A lysine stands out among the acidic and nonpolar residues of this site on the glycine cleavage system H protein of Xanthomonas campestris pv. campestris. All structures and substitution effects here are computed, not measured.

Target: MSEIPGDLKFLKSHEWARVEGNGRVTVGISDHAQGLLGDLVYVELPAVGDTVQAGNGAAVVESVKAASDVYSPVTGTVVEVNASLSDKPETINEDAYGEGWIFVVEIDDKEQLNELLAPDDYAELLEDDAH

Starting nanobody, numbered sequentially: QVQLVETGGGLVQPGGSLRLSCAASGFKFYLYEMGWARQVPGKGLEWVSYIDDFGNTDYQSSVKGRFTISRDNAKSTVYLQMNSLKPEDTAVYYCARKLYFSGFGRNEPPKFYWGQGTQVTVSS

A model of the two together, with the target as the first chain:
Amino acid sequence: MSEIPGDLKFLKSHEWARVEGNGRVTVGISDHAQGLLGDLVYVELPAVGDTVQAGNGAAVVESVKAASDVYSPVTGTVVEVNASLSDKPETINEDAYGEGWIFVVEIDDKEQLNELLAPDDYAELLEDDAH
Amino acid sequence: QVQLVETGGGLVQPGGSLRLSCAASGFKFYLYEMGWARQVPGKGLEWVSYIDDFGNTDYQSSVKGRFTISRDNAKSTVYLQMNSLKPEDTAVYYCARKLYFSGFGRNEPPKFYWGQGTQVTVSS
Repeated sequence: MSEIPGDLKFLKSHEWARVEGNGRVTVGISDHAQGLLGDLVYVELPAVGDTVQAGNGAAVVESVKAASDVYSPVTGTVVEVNASLSDKPETINEDAYGEGWIFVVEIDDKEQLNELLAPDDYAELLEDDAH
Repeated sequence: QVQLVETGGGLVQPGGSLRLSCAASGFKFYLYEMGWARQVPGKGLEWVSYIDDFGNTDYQSSVKGRFTISRDNAKSTVYLQMNSLKPEDTAVYYCARKLYFSGFGRNEPPKFYWGQGTQVTVSS
């Protein structure tokens, strides 16, 4: 079930980034993250035009169990938000890597993408290590 | 097999210094945030120091300025240099590796894999 897409980059806090090829980066949370949170009931979206900083909170997702900050993987300006999540936050549970995207950031410095985790390294962090 | 093996503990007089080492194996060391915690007699585990995979550090207020955490990714080793030791620093010191599978969210404390520990005793 929990497939890690090969075209994404990740944060250790379980956000994903998709590089769109036009200076834009789409951000969401991983399938692992939505599973830990459970059914989402609320998403606090950033505003278009907001400046976000890599590693800082940009959105909030809430379930009945927990709330979590959604940290931006990149520094830049928010150019798009998934407004449908205000009505249907459960879209994140249903399609975390697709229709569950949360916001899009426009960046000037593509070198910051080199600091994000490749899929294989993110998968390493998800291995159960209870030894 | 994940292993964290601490060395460098011992008996030292107040004002003295010790250097703890934590040799890590069985995982991609460079990916992991690491730290030190201590078990003070009669108390639970308490944080001492933390180092992320980029080398940024943080310290408990009682040890800040006296202790220095560092890492050597080539040797898969974390260090804790402890200077100006005080009797209240007496504890079993544990190397810690952060776990990422769970323990996130505002209400969830982070979780760690712990080493075996090394005893530090600060006494005249």

Each mutant is built from and compared with the baseline, the best binder so far.

What does Y32I+F101G+F104P do? Binder Y32, in CDR1, lies against target E124 and L125. In CDR3, F101 meets target H32 and L126, while F104 nestles among target H14, A33, L36, L37 and S68.

It is expected to reduce affinity sharply. No reliable pose emerges, perhaps because three contacting rings disappear together.

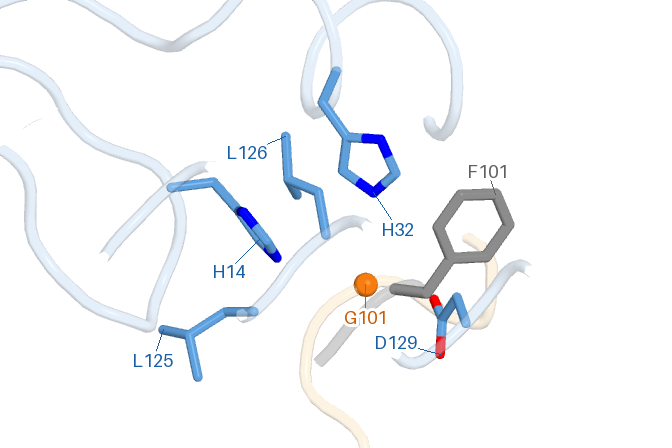
F101G near target H32 and L126, with the old side chain gray, the new orange and target residues blue. In every panel, a dashed line is a polar contact in that particular model; only those that persist from model to model count as bonds in the text.

How does Y30R+Y32I+F104L fare, given that Y30 in CDR1 only grazes target D121?

Predicted affinity falls. R30 forms a salt bridge with D121, but I32 hardly reaches the target, and L104 loses target H14 and S68. The smaller side chains may fit too loosely.

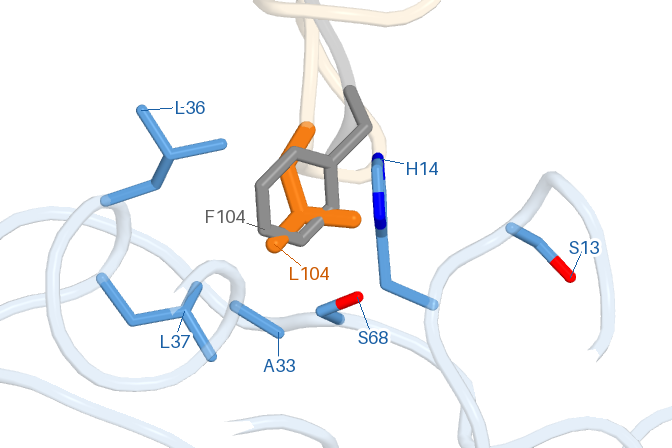
F104L among target H14, A33, L36 and L37.

What about Y32I+F104Q+G105R, which also replaces a CDR3 glycine brushing target A67 and S68?

A large reduction in affinity is expected, and the pose is uncertain. Polar glutamine may suit the target's leucines poorly.

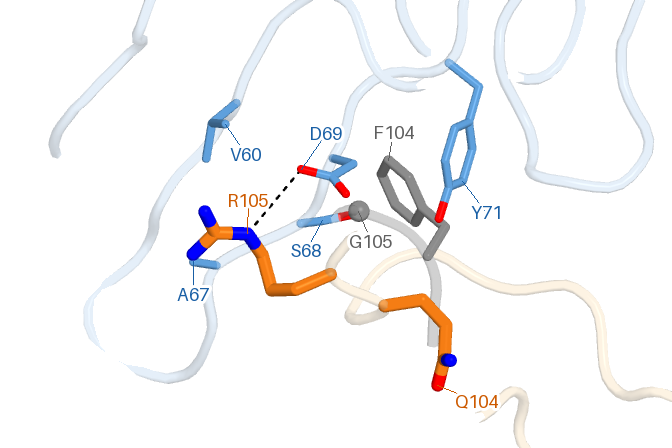
F104Q+G105R near target A67, S68 and D69, with the old binder laid onto the new pose.

Does Y30R+Y32I+F101R, replacing the ring beside target H32 and L126, change anything?

Expected affinity holds about level, and the baseline stays. R101 keeps the backbone hydrogen bond to target H32 and adds one to target D129. This hints that F104L hurt the earlier Y30R+Y32I mutant, although R101 could be compensating here.

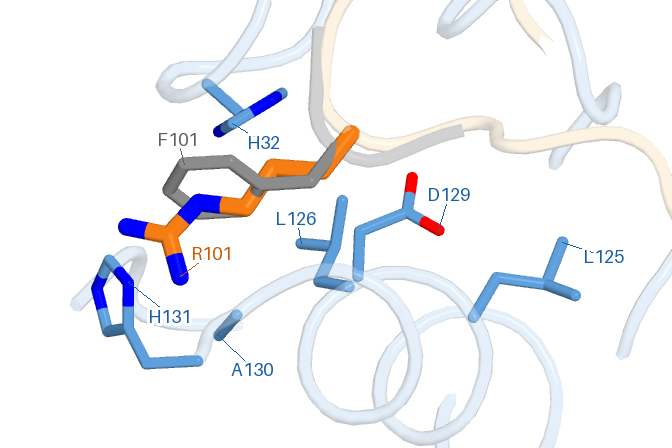
F101R beside target H32, D129 and A130.

What if Y32I+F101Y+F104P alters the same three contacts as the first mutant, with tyrosine at 101?

Modelled affinity drops steeply, with no dependable pose. A ring at 101 apparently cannot offset the other substitutions.

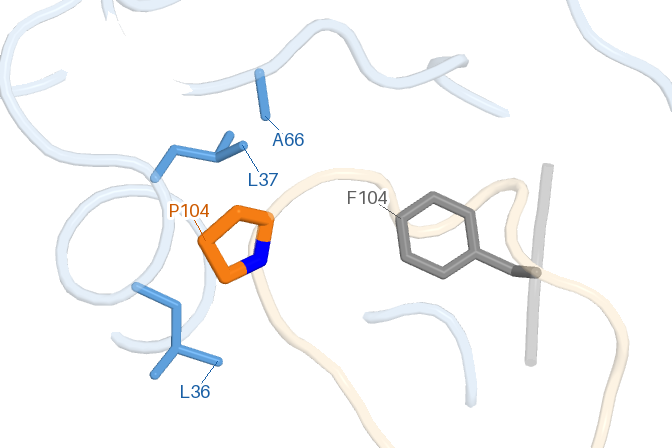
F104P near target L36, L37 and A66, with the old binder laid onto the new pose.

What follows from F27K alone, where the CDR1 phenylalanine skims target E124?

It is expected to enhance affinity slightly and becomes the baseline. K27 still makes little contact, but binder Y32 gains a hydrogen bond to target E124, and binder L99 and Y100 engage target D129. Positive charge may suit this acidic helix.

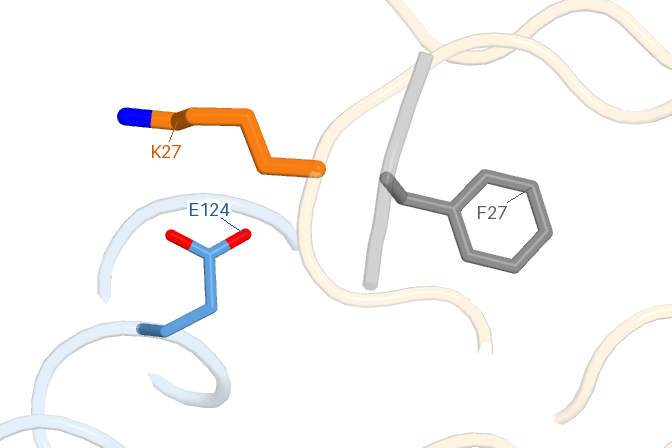
F27K near target E124.

How does K27F+Y32I+F104P compare, now that binder Y32 hydrogen-bonds to target E124 and D128?

Predicted affinity is far lower, and the binder cannot be placed reliably. Every F104P mutant behaves this way, plausibly because proline removes bulk and constrains the loop, though all also carry Y32I.

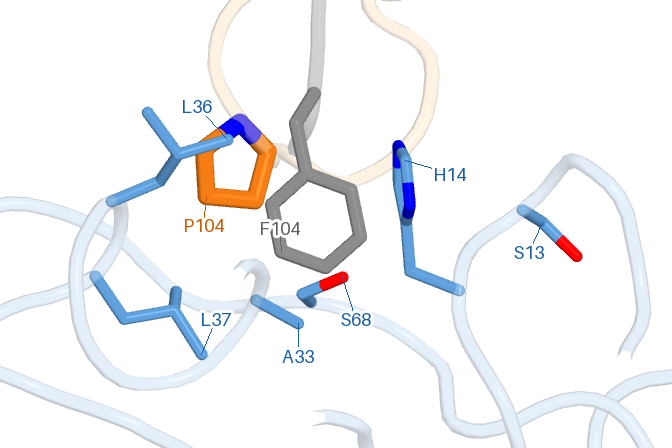
F104P among target H14, A33, L36 and L37.

What does F101Y do alone, adding a hydroxyl to the ring against target H32, L126, D129 and A130?

It is expected to reduce affinity. Y101 loses target L126 and the backbone hydrogen bond to target D129, suggesting that the ring sits differently in this design.

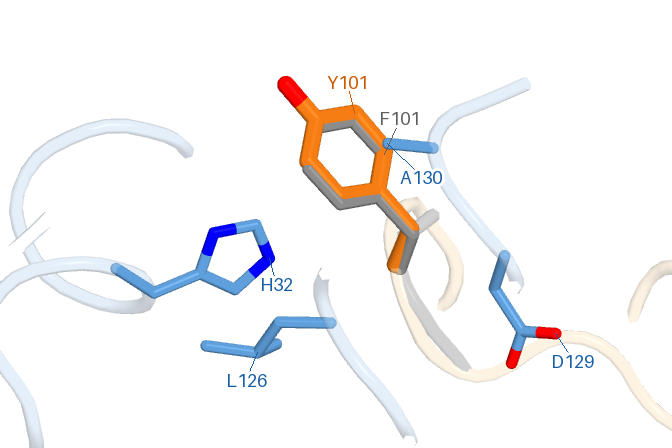
F101Y beside target H32, L126 and D129.

And F54R+F101Y+G105R, where F54 in CDR2 scarcely reaches target E115 and G105 brushes target A67 and S68?

Enhanced affinity is predicted, and all three carry forward. R54 forms a salt bridge with E115, while R105 hydrogen-bonds to the backbone of target L36, despite the like charge of target K65 nearby. Y101 retains both backbone bonds and reaches L36. The arginines may outweigh the tyrosine's cost or help it settle.

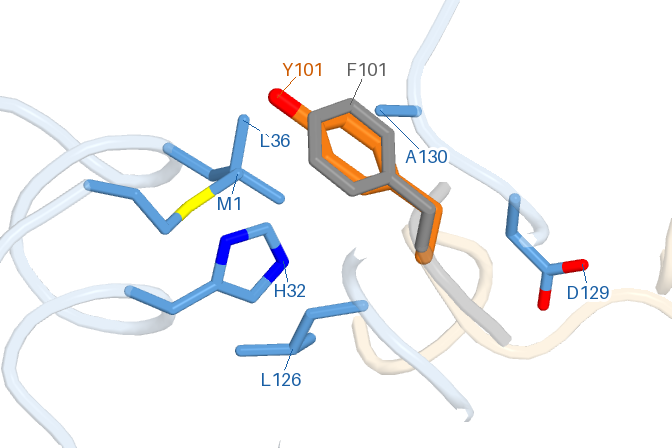
F101Y beside target H32, L36 and D129.

What comes of K27F+Y30R+G103I? Binder K27 grazes target E124, Y30 now hydrogen-bonds to target D121, and G103 in CDR3 has no lasting contact.

Expected affinity declines. R30 pairs with D121 and I103 meets target H14, A33 and L36, but salt bridges from binder R54 and R97 to target E115 and D128 vanish. Added bulk may shift the binder, and reversing F27K may also cost something.

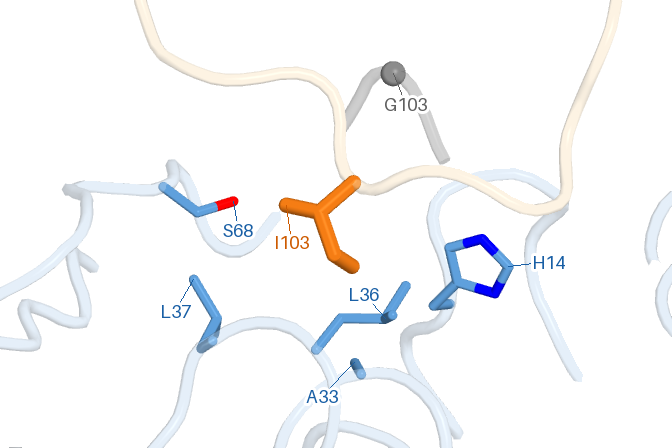
G103I near target H14, A33 and L36.

How about Y30R+E33D+N107G? Y30 bonds to target D121, while E33 in CDR1 and N107 in CDR3 have no consistent target partner.

This mutant is expected to enhance affinity and becomes the baseline. R30 forms a salt bridge with D121, and D33 joins binder D53 in pairing with target K12. G107 makes no stable contact. Charge matching is a plausible reason, though no substitution is isolated.

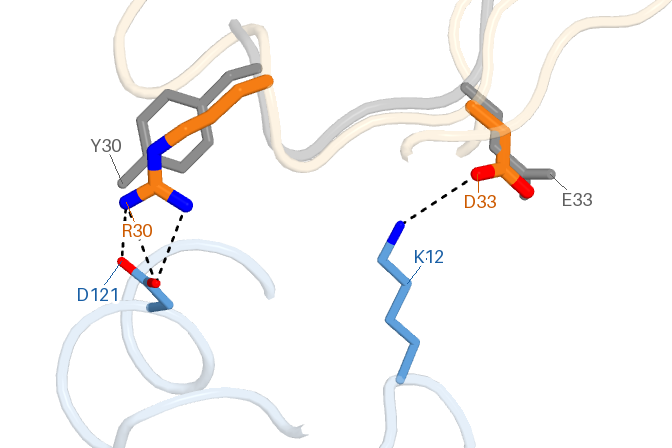
Y30R+E33D with target D121 and K12.

What happens with Y100R? This CDR3 tyrosine rests on target K12 and L125, and its backbone bonds to target H14 and D129.

Computed affinity plunges, leaving no trustworthy pose. Arginine probably sacrifices the ring's packing while bringing positive charge close to K12.

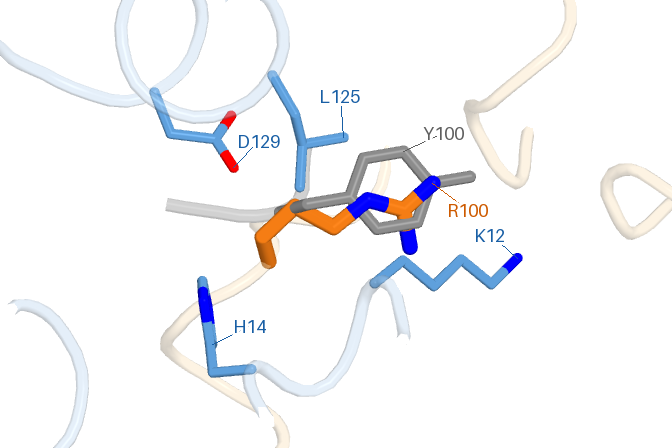
Y100R near target K12, H14 and L125.

What does L99G+R105T+R106S do to CDR3? L99 touches target D129, R105 engages target L36, L37 and A66, and R106 lies on target V60 and A67 while pairing with target D69.

It is expected to reduce affinity greatly. T105 and S106 make hydrogen bonds around target S68, but the D69 salt bridge disappears and G99 offers little contact. Short polar side chains seem not to replace the arginines' reach and charge.

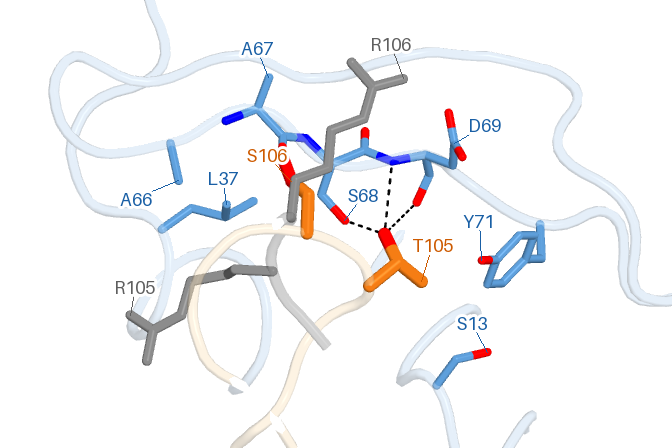
R105T+R106S near target A67, S68 and D69.

How does R54H+Y101H+R106S fare, replacing the partners of target E115 and D69 and the ring spanning target H32, L36 and L126?

Much weaker binding is predicted. H54 and S106 make hydrogen bonds where there were salt bridges, and H101 loses target L36 and H131. Lost charge pairing likely contributes.

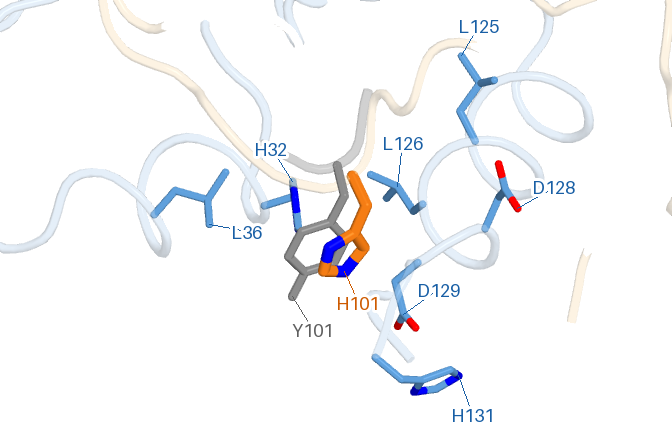
Y101H among target H32, L36, L126 and H131.

What about L99N+Y101I+R106V, changing residues that contact target D129, H32 and D69, respectively?

Here too, expected affinity is greatly reduced. N99 hydrogen-bonds to D129, but I101 lacks the tyrosine's backbone bonds, and V106 keeps the backbone bond to target A67 without the salt bridge. All three mutants lacking R106 fare badly, which implicates it without isolating it.

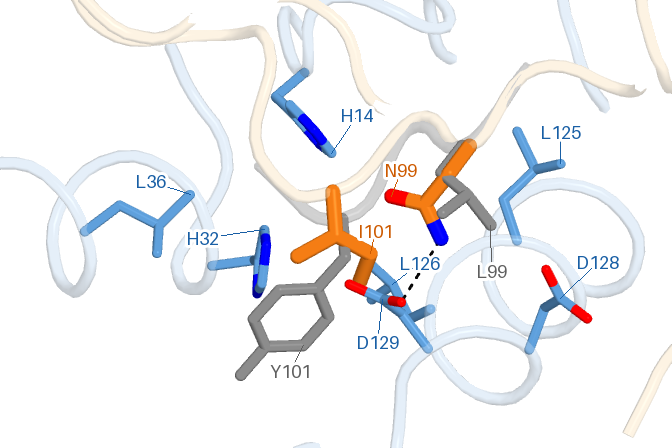
L99N+Y101I near target H32, L126 and D129.

The best design carries F27K+Y30R+E33D+F54R+F101Y+G105R+N107G and is expected to enhance affinity greatly over the start.

Its sequence: QVQLVETGGGLVQPGGSLRLSCAASGKKFRLYDMGWARQVPGKGLEWVSYIDDRGNTDYQSSVKGRFTISRDNAKSTVYLQMNSLKPEDTAVYYCARKLYYSGFRRGEPPKFYWGQGTQVTVSS

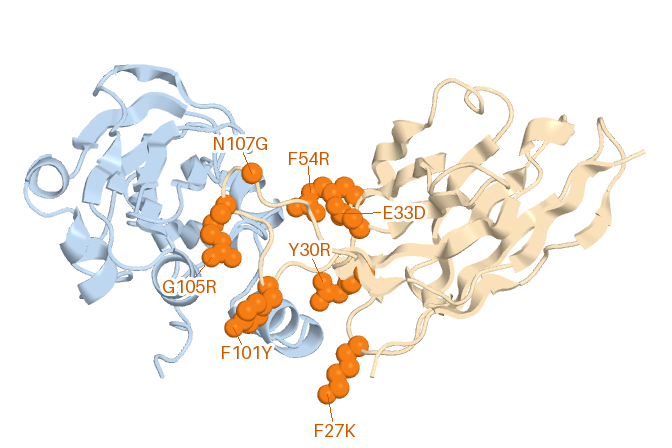
The final complex, with the target pale blue, the binder pale orange and substituted side chains as orange spheres.

The predictions favor an aromatic CDR3 core, with binder Y100 against target K12 and L125, and binder F104 against target H14, A33, L36 and L37. Position 101 accepts phenylalanine, tyrosine or arginine depending on context, seemingly when its backbone bonds to both target H32 and D129.

Around this core, they favor complementary charges: binder K28, R30, R54, R97 and R106 facing target acids, and binder D33 and D53 facing target K12. They disfavor arginine at 100 and, on evidence from combined substitutions only, nonaromatic residues at 104 and short, neutral ones at 106.